Side-chain changes in a minibinder against an ACB domain-containing protein

A site built partly from a loop poses a mixed chemical problem: exposed backbone groups need hydrogen-bond partners, while nearby nonpolar side chains need cover from water. This site, on an ACB domain-containing protein from Ditrysia, also includes a helix bearing both positive and negative charges. All structures and binding effects described here are computed, and none has been measured.

Target sequence: MSDAEFQKVAEAVRNWKTRPSDNENLAMYSLYKQATIGDVNISAPGLTDVVASAKFKAWSDRKGISKDDAKKQYIDLAAQLSPKYA

Starting minibinder: SLKRLVRSIIKAFIADVPVFREMVRKSKGPPAKKADLIRKLDGALGKLQAIQRTYNANPNDQAILKRLYKQLNPVMDELKDLLVAIRKLN

Predicted structure:
């Protein structure tokens, strides 16, 4: 899966007309972080910051997925969601 | 690394305990409910401290680290449930 295709899809997602659900956004976010950075590289936030905690958990659960596989999964998920939100 | 990930989660959850205790202390809720929440919070802390001791004794054992990562999930759920209950006191 080429990095150029991944970047083009990510740009399209940023321009979607309507917002996906919280769970769909966490799935997209975590795959994007895994695809661009790889394994989680930040310290765990405290649980009182609910948004940061959810983002951290979603990303940390992706640990071990290669950047290339994460790009593929991101593209596939974006294609599934595009009819609803593009 | 898995080592740093698990250490980071243990540290964060243990650090949450005094924050949650202060939230209960400041609450105007019924003393019996506040006492019950403190007891449950101390129980969760005990579980975290046991996990921390196992981590400290086995910081490079990948099988143990994977087990500890999984064991942290129910403790996270306990702490999240406590946070919800604490916030409802106000």
């Amino acid at each position: 899966m080429s990095d150029a295709e991944f970047q083009k899809v990510a740009e399209a997602v940023r321009n979607w007309k309507t917002r996906p659900s919280d769970n769909e956004n966490l799935a997209m976010y975590s795959l994007y972080k895994q695809a661009t950075i790889g394994d989680v590289n930040i310290s765990a936030p405290g649980l009182t910051d609910v948004v940061a905690s959810a983002k951290f958990k979603a990303w940390s659960d992706r640990k071990g997925i290669s950047k290339d596989d994460a790009k593929k999964q991101y593209i596939d998920l974006a294609a599934q969601l595009s009819p609803k939100y593009a | 690394s898995l080592k740093r990930l698990v250490r980071s989660i243990i540290k964060a959850f243990i650090a949450d305990v005094p924050v949650f205790r202060e939230m209960v202390r400041k609450s105007k809720g019924p003393p019996a409910k506040k006492a019950d929440l403190i007891r449950k919070l101390d129980g969760a802390l005990g579980k975290l401290q046991a996990i921390q001791r196992t981590y400290n004794a086995n910081p490079n054992d990948q099988a143990i680290l994977k087990r500890l990562y999984k064991q942290l999930n129910p403790v996270m759920d306990e702490l999240k449930d406590l946070l919800v209950a604490i916030r409802k006191l106000n």

The 90-residue binder meets the target with helices 1 and 3. They face the target loop around Ala44 to Thr48, the helical residues Phe56, Lys57, Ser60 and Asp61, and the flanking Val40 and Lys63. Each design is made from the running best, initially the starting minibinder, and compared with it. Changes are carried forward only where stated.

(1) Ile9→Met + Ala12→Ser lowers predicted affinity. On binder helix 1, Ile9 rests against target Phe56 and Ala12 against target Ala44, and the variant cannot be placed reliably. A more flexible chain at the aromatic ring or a hydroxyl at a small nonpolar contact could each be costly, but their effects are not separated.

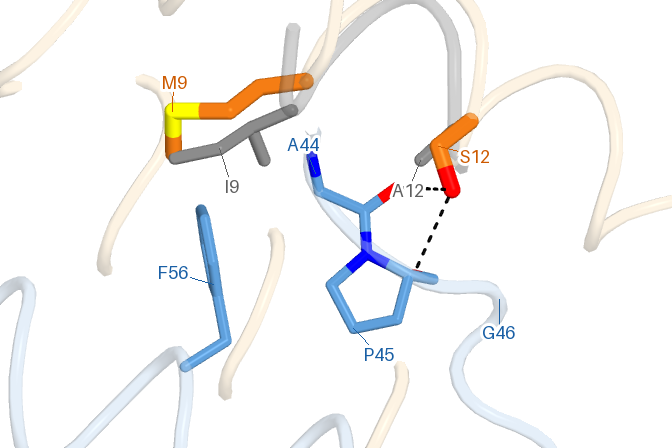
Ile9→Met + Ala12→Ser near target Ala44, Pro45, Gly46 and Phe56, with old side chains gray, new ones orange and target residues blue. Dashes in these pictures mark polar contacts in a single prediction; the text counts only contacts that most of the models share.

(2) With Arg87→Met, predicted affinity falls sharply. Arg87, on binder helix 3, hydrogen-bonds to the backbone of target Thr48. Methionine is long but has neither charge nor a donor group, which may explain why no dependable binding arrangement emerges.

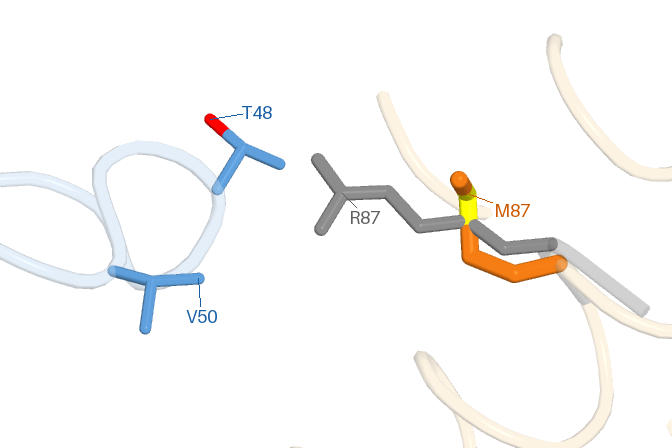
Arg87→Met beside target Thr48 and Val50.

(3) Leu5→Trp + Tyr69→His brings a large decrease in predicted affinity. Binder Leu5 sits among target Val40, Phe56 and Ser60, while Tyr69 on helix 3 hydrogen-bonds to target Ser60 and Asp61. The variant's placement is uncertain. Tryptophan may crowd the first site, and histidine may fall short of the second.

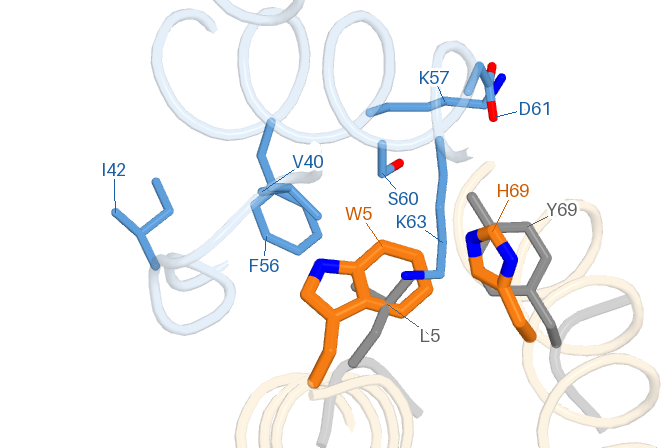
Leu5→Trp + Tyr69→His among target Val40, Phe56, Ser60, Asp61 and their neighbors.

(4) Ala12→Lys increases predicted affinity. Where alanine touches only target Ala44, lysine lies along Ala44, Pro45 and Gly46. No salt bridge appears, so the benefit plausibly comes from its methylene groups covering more of the loop. This design becomes the running best.

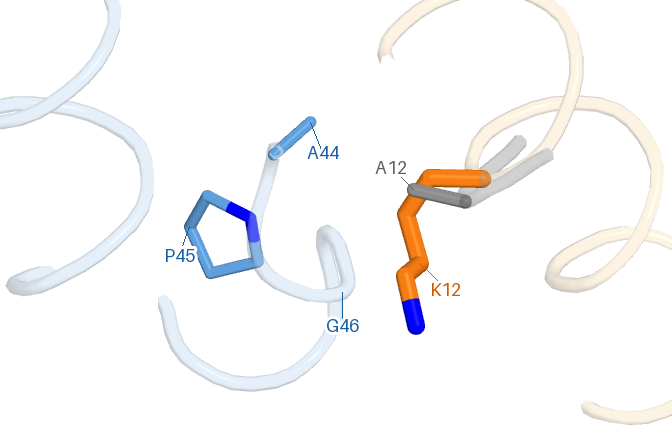
Ala12→Lys alongside target Ala44, Pro45 and Gly46.

(5) After Ser1→Arg + Asp16→Glu, predicted affinity falls steeply. Binder Ser1 only grazes target Lys63, whereas Asp16 on helix 1 lies against target Gly46 and Leu47 and hydrogen-bonds to the Leu47 backbone. The new contacts cannot be assigned. Glutamate's extra carbon could misalign that bond, and arginine could repel Lys63.

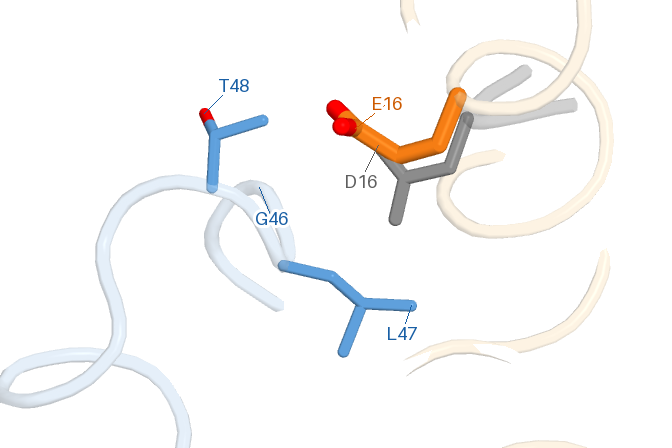
Asp16→Glu near target Gly46, Leu47 and Thr48.

(6) With Phe13→Arg, predicted affinity rises. Arginine at this helix 1 position keeps phenylalanine's contact with target Leu47 and adds a hydrogen bond to the backbone of target Pro45. Binder Met76 and Lys80 also come to rest against Leu47. A nonpolar stem ending in a donor seems well suited to this loop, and Arg13 joins Lys12 in the running best.

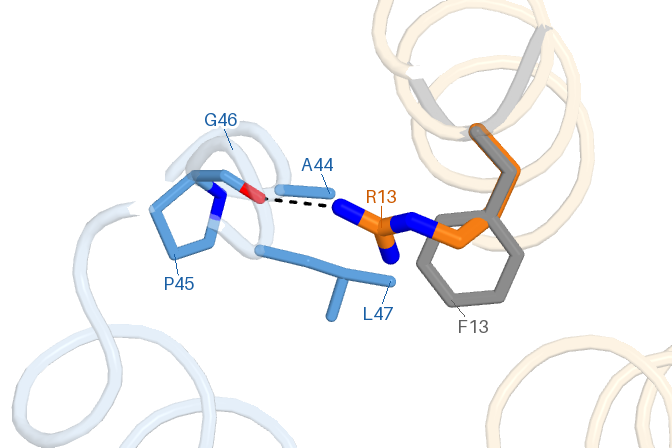
Phe13→Arg beside target Ala44 through Leu47.

(7) Ile9→Pro greatly decreases predicted affinity. Isoleucine covers target Phe56, and the proline variant yields no trustworthy complex. Proline lacks the amide hydrogen that a helix uses, so it probably distorts helix 1 as well as giving up nonpolar contact.

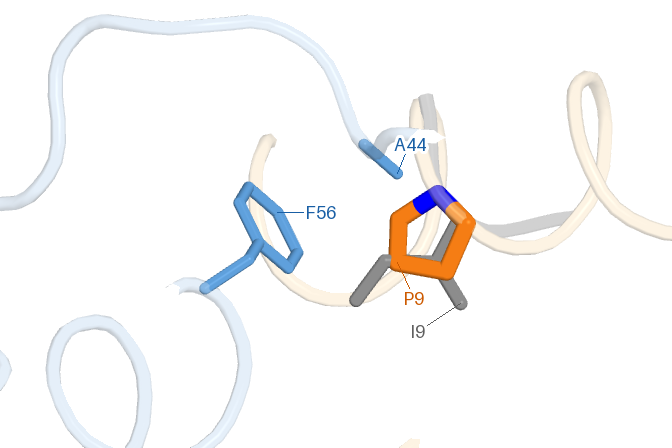
Ile9→Pro, laid onto the earlier design's pose, near target Ala44 and Phe56.

(8) Leu79→Phe causes a large fall in predicted affinity. Leu79 on binder helix 3 is one of several residues surrounding target Leu47. The variant has no well-defined binding mode, and since both side chains are nonpolar, the ring's size or shape is the likely difficulty.

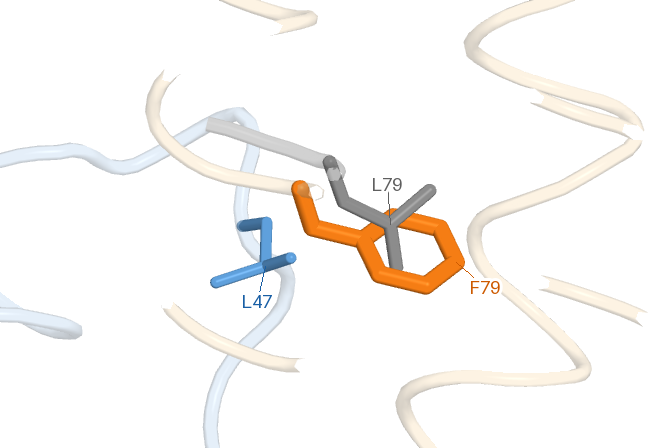
Leu79→Phe next to target Leu47.

(9) For Arg87→Leu, predicted affinity decreases markedly. Leucine cannot reproduce arginine's hydrogen bond to the target Thr48 backbone, and the binder is not placed with confidence. Together with design 2, this suggests that position 87 is poorly served by a nonpolar side chain.

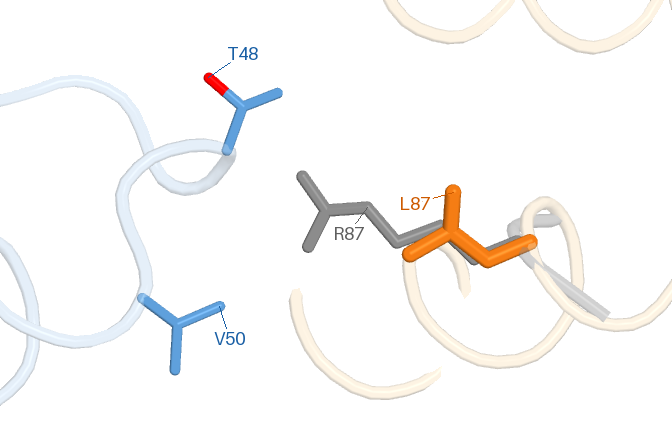
Arg87→Leu, laid onto the earlier design's pose, near target Thr48 and Val50.

(10) Asn73→Asp raises predicted affinity. Asparagine on binder helix 3 scarcely reaches target Lys57, whereas aspartate forms a salt bridge with it. The two are nearly the same size, so charge pairing is the natural explanation. Asp73 is carried forward.

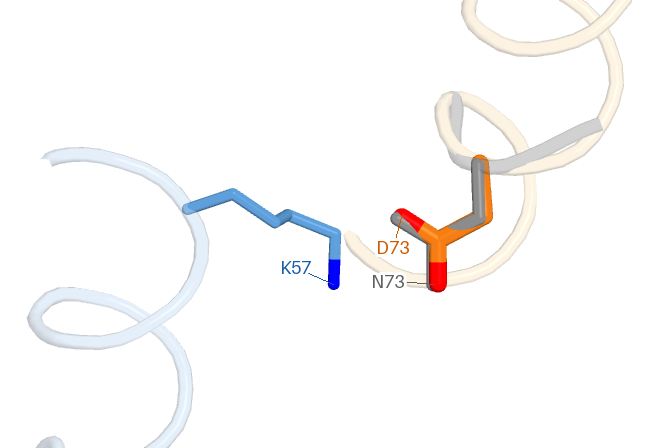
Asn73→Asp beside target Lys57.

(11) With Ser1→Thr, predicted affinity decreases. Either residue at the binder's N-terminus makes only marginal contact with target Lys63, and the contacts do not explain the difference.

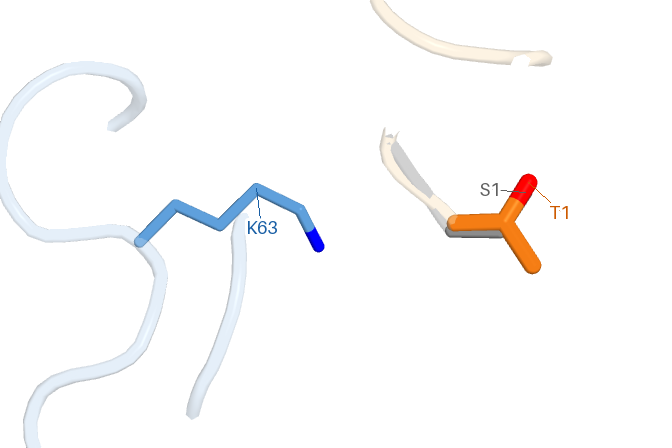
Ser1→Thr near target Lys63.

(12) Leu2→Trp + Lys12→Ala increases predicted affinity. Tryptophan, like leucine, lies against target Lys63, while position 12 returns to touching only target Ala44. Elsewhere, binder Leu5 gains contact with Lys63, and Tyr69 gains a hydrogen bond to the target Ser60 backbone. Because lysine outperforms alanine in design 4, the broad indole ring is the likelier source of the gain, although neither change is tested alone in this background. Both enter the running best.

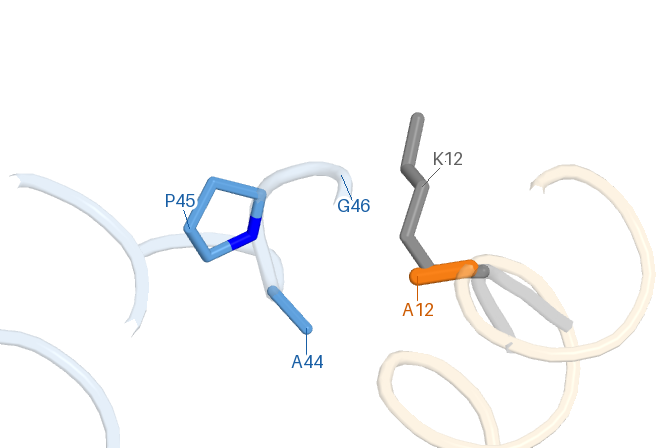
Lys12→Ala alongside target Ala44, Pro45 and Gly46.

(13) Arg13→Leu makes predicted affinity fall sharply. Arginine both touches target Leu47 and bonds to the target Pro45 backbone, and leucine could at most do the former. No reliable complex is obtained, but the result agrees with design 6 in pointing to the value of arginine's polar tip.

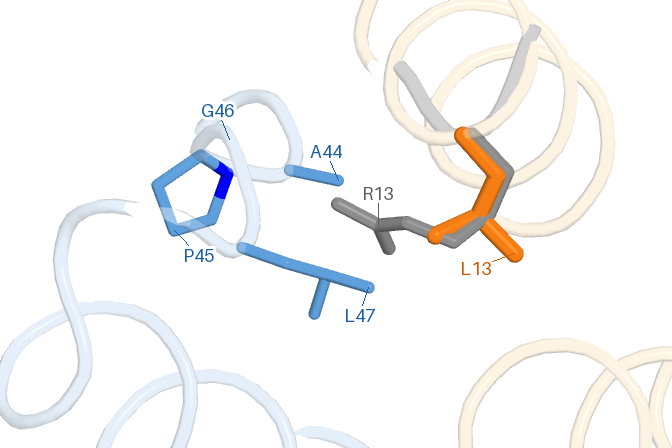
Arg13→Leu, laid onto the earlier design's pose, beside target Ala44 through Leu47.

(14) Following Asp16→Ile, predicted affinity decreases greatly. Aspartate sits against target Gly46 and Leu47 and accepts a backbone hydrogen bond from the latter. The variant's position is unresolved, but isoleucine would presumably leave that backbone group without a partner.

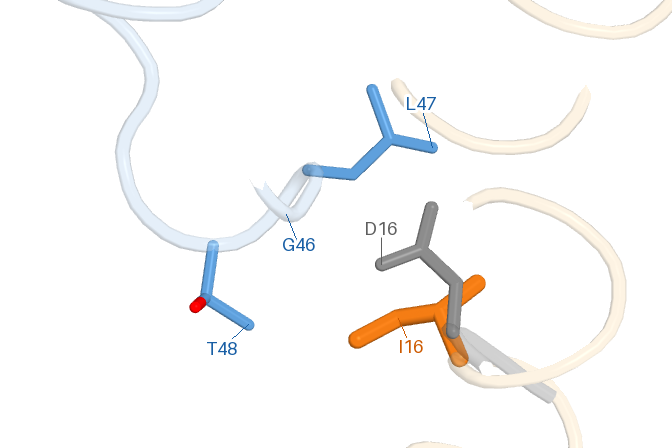
Asp16→Ile near target Gly46, Leu47 and Thr48.

(15) Lys80→Val leaves predicted affinity essentially unchanged. Both side chains touch target Leu47 from binder helix 3, suggesting that hydrocarbon contact matters more here than charge. The running best keeps Lys80.

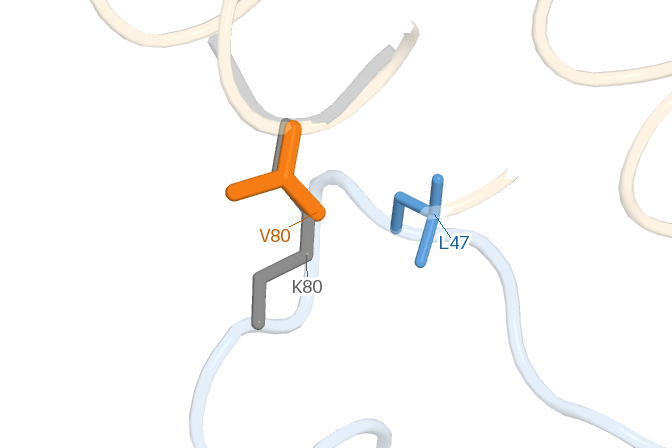
Lys80→Val next to target Leu47.

(16) With Arg13→Leu + Tyr69→Asp, predicted affinity falls steeply. Binder Arg13 bonds to target Pro45, and Tyr69 bonds to both the backbone and side chains of target Ser60 and Asp61. The variant has no credible placement. Aspartate is short and could repel Asp61, but Arg13→Leu is already very damaging alone, so the cost at position 69 is unknown.

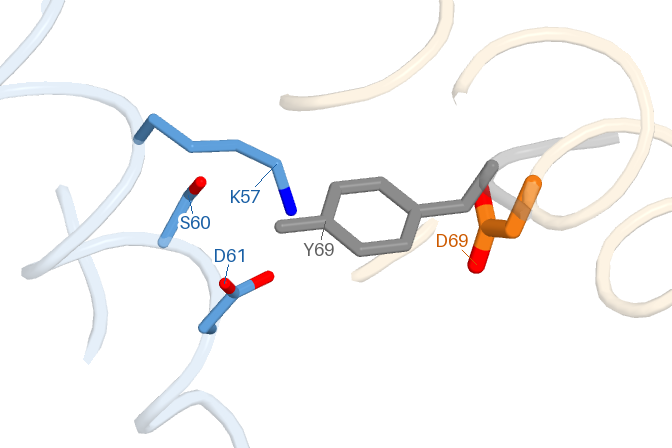
Tyr69→Asp, laid onto the earlier design's pose, near target Lys57, Ser60 and Asp61.

(17) Trp2→Leu + Ser8→Ala produces a large decrease in predicted affinity. Leucine only brushes target Lys63 where tryptophan rests against it, and binder Leu5 loses its Lys63 contact too. Further along helix 1, alanine gives up serine's hydrogen bond to the target Ala44 backbone and hardly meets that residue. Either loss, or both, could be responsible.

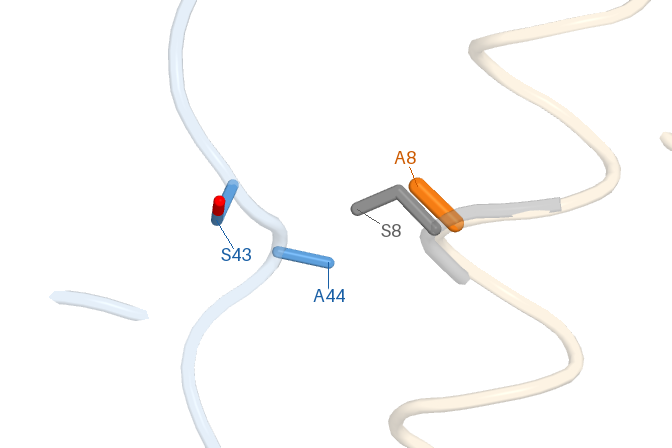
Ser8→Ala beside target Ser43 and Ala44.

(18) Asp16→Leu sharply lowers predicted affinity. Leucine resembles aspartate in shape but cannot hydrogen-bond to the target Leu47 backbone, and its contacts remain undetermined. With isoleucine faring similarly, the missing carboxylate is a likelier cause than the branching pattern.

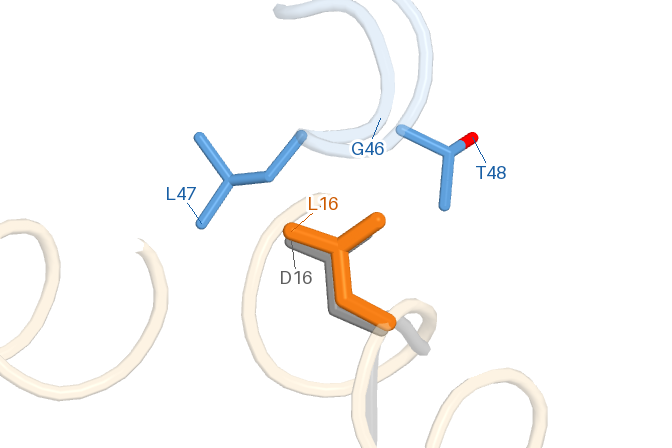
Asp16→Leu, laid onto the earlier design's pose, near target Gly46, Leu47 and Thr48.

(19) With Arg87→Lys, predicted affinity holds about steady. The hydrogen bond to the target Thr48 backbone disappears, and lysine merely skims target Val50. That bond therefore seems dispensable. The losses with methionine and leucine may instead reflect a need for positive charge or polarity, which the direct contacts do not explain. Arg87 is retained.

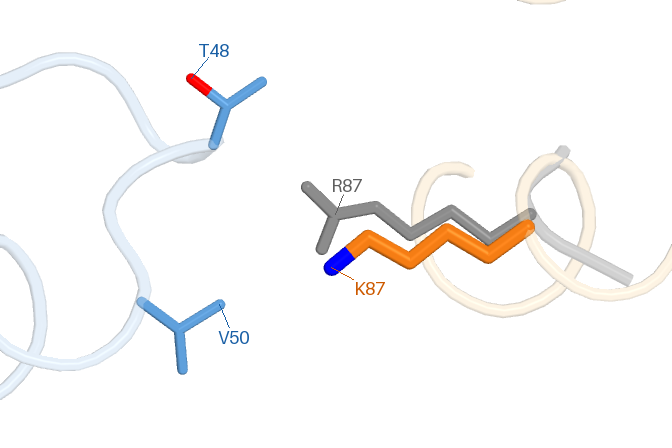
Arg87→Lys beside target Thr48 and Val50.

The overall best is design 12, which differs from the start by Leu2→Trp + Phe13→Arg + Asn73→Asp, position 12 having returned to alanine. Its predicted affinity is far higher than that of the starting minibinder, and its interface is modelled with confidence.

Final sequence: SWKRLVRSIIKARIADVPVFREMVRKSKGPPAKKADLIRKLDGALGKLQAIQRTYNANPNDQAILKRLYKQLDPVMDELKDLLVAIRKLN

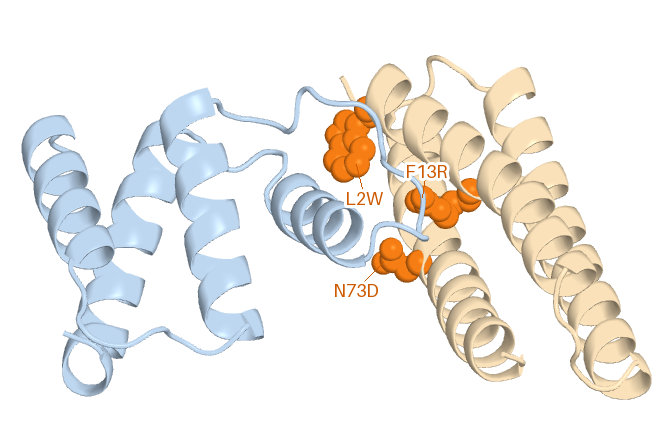
The final complex, with the target pale blue, the binder pale orange and the side chains that differ from the start as orange spheres.

Along the target loop, the predictions favor polar binder side chains that reach the backbone: Ser8 to Ala44, Arg13 to Pro45 and Asp16 to Leu47. Single changes support Arg13 and Asp16, whereas Ser8 is tested only in a pair. Nonpolar contact surrounds these bonds, with binder Leu5 and Ile9 on target Phe56, binder Met76 and Leu79 on target Leu47, and binder Phe20 and Leu83 on target Thr48.

At the target helix and just beyond it, the predictions favor an acidic residue at binder position 73 to pair with Lys57. With less direct evidence, they also favor binder Tyr69 bonding to Ser60 and Asp61, and binder Trp2 against Lys63. Binder position 80 accepts lysine or valine, position 12 alanine or lysine, and position 87 arginine or lysine. The predictions disfavor nonpolar residues at 13, 16 and 87, proline at 9, and a phenylalanine ring at 79.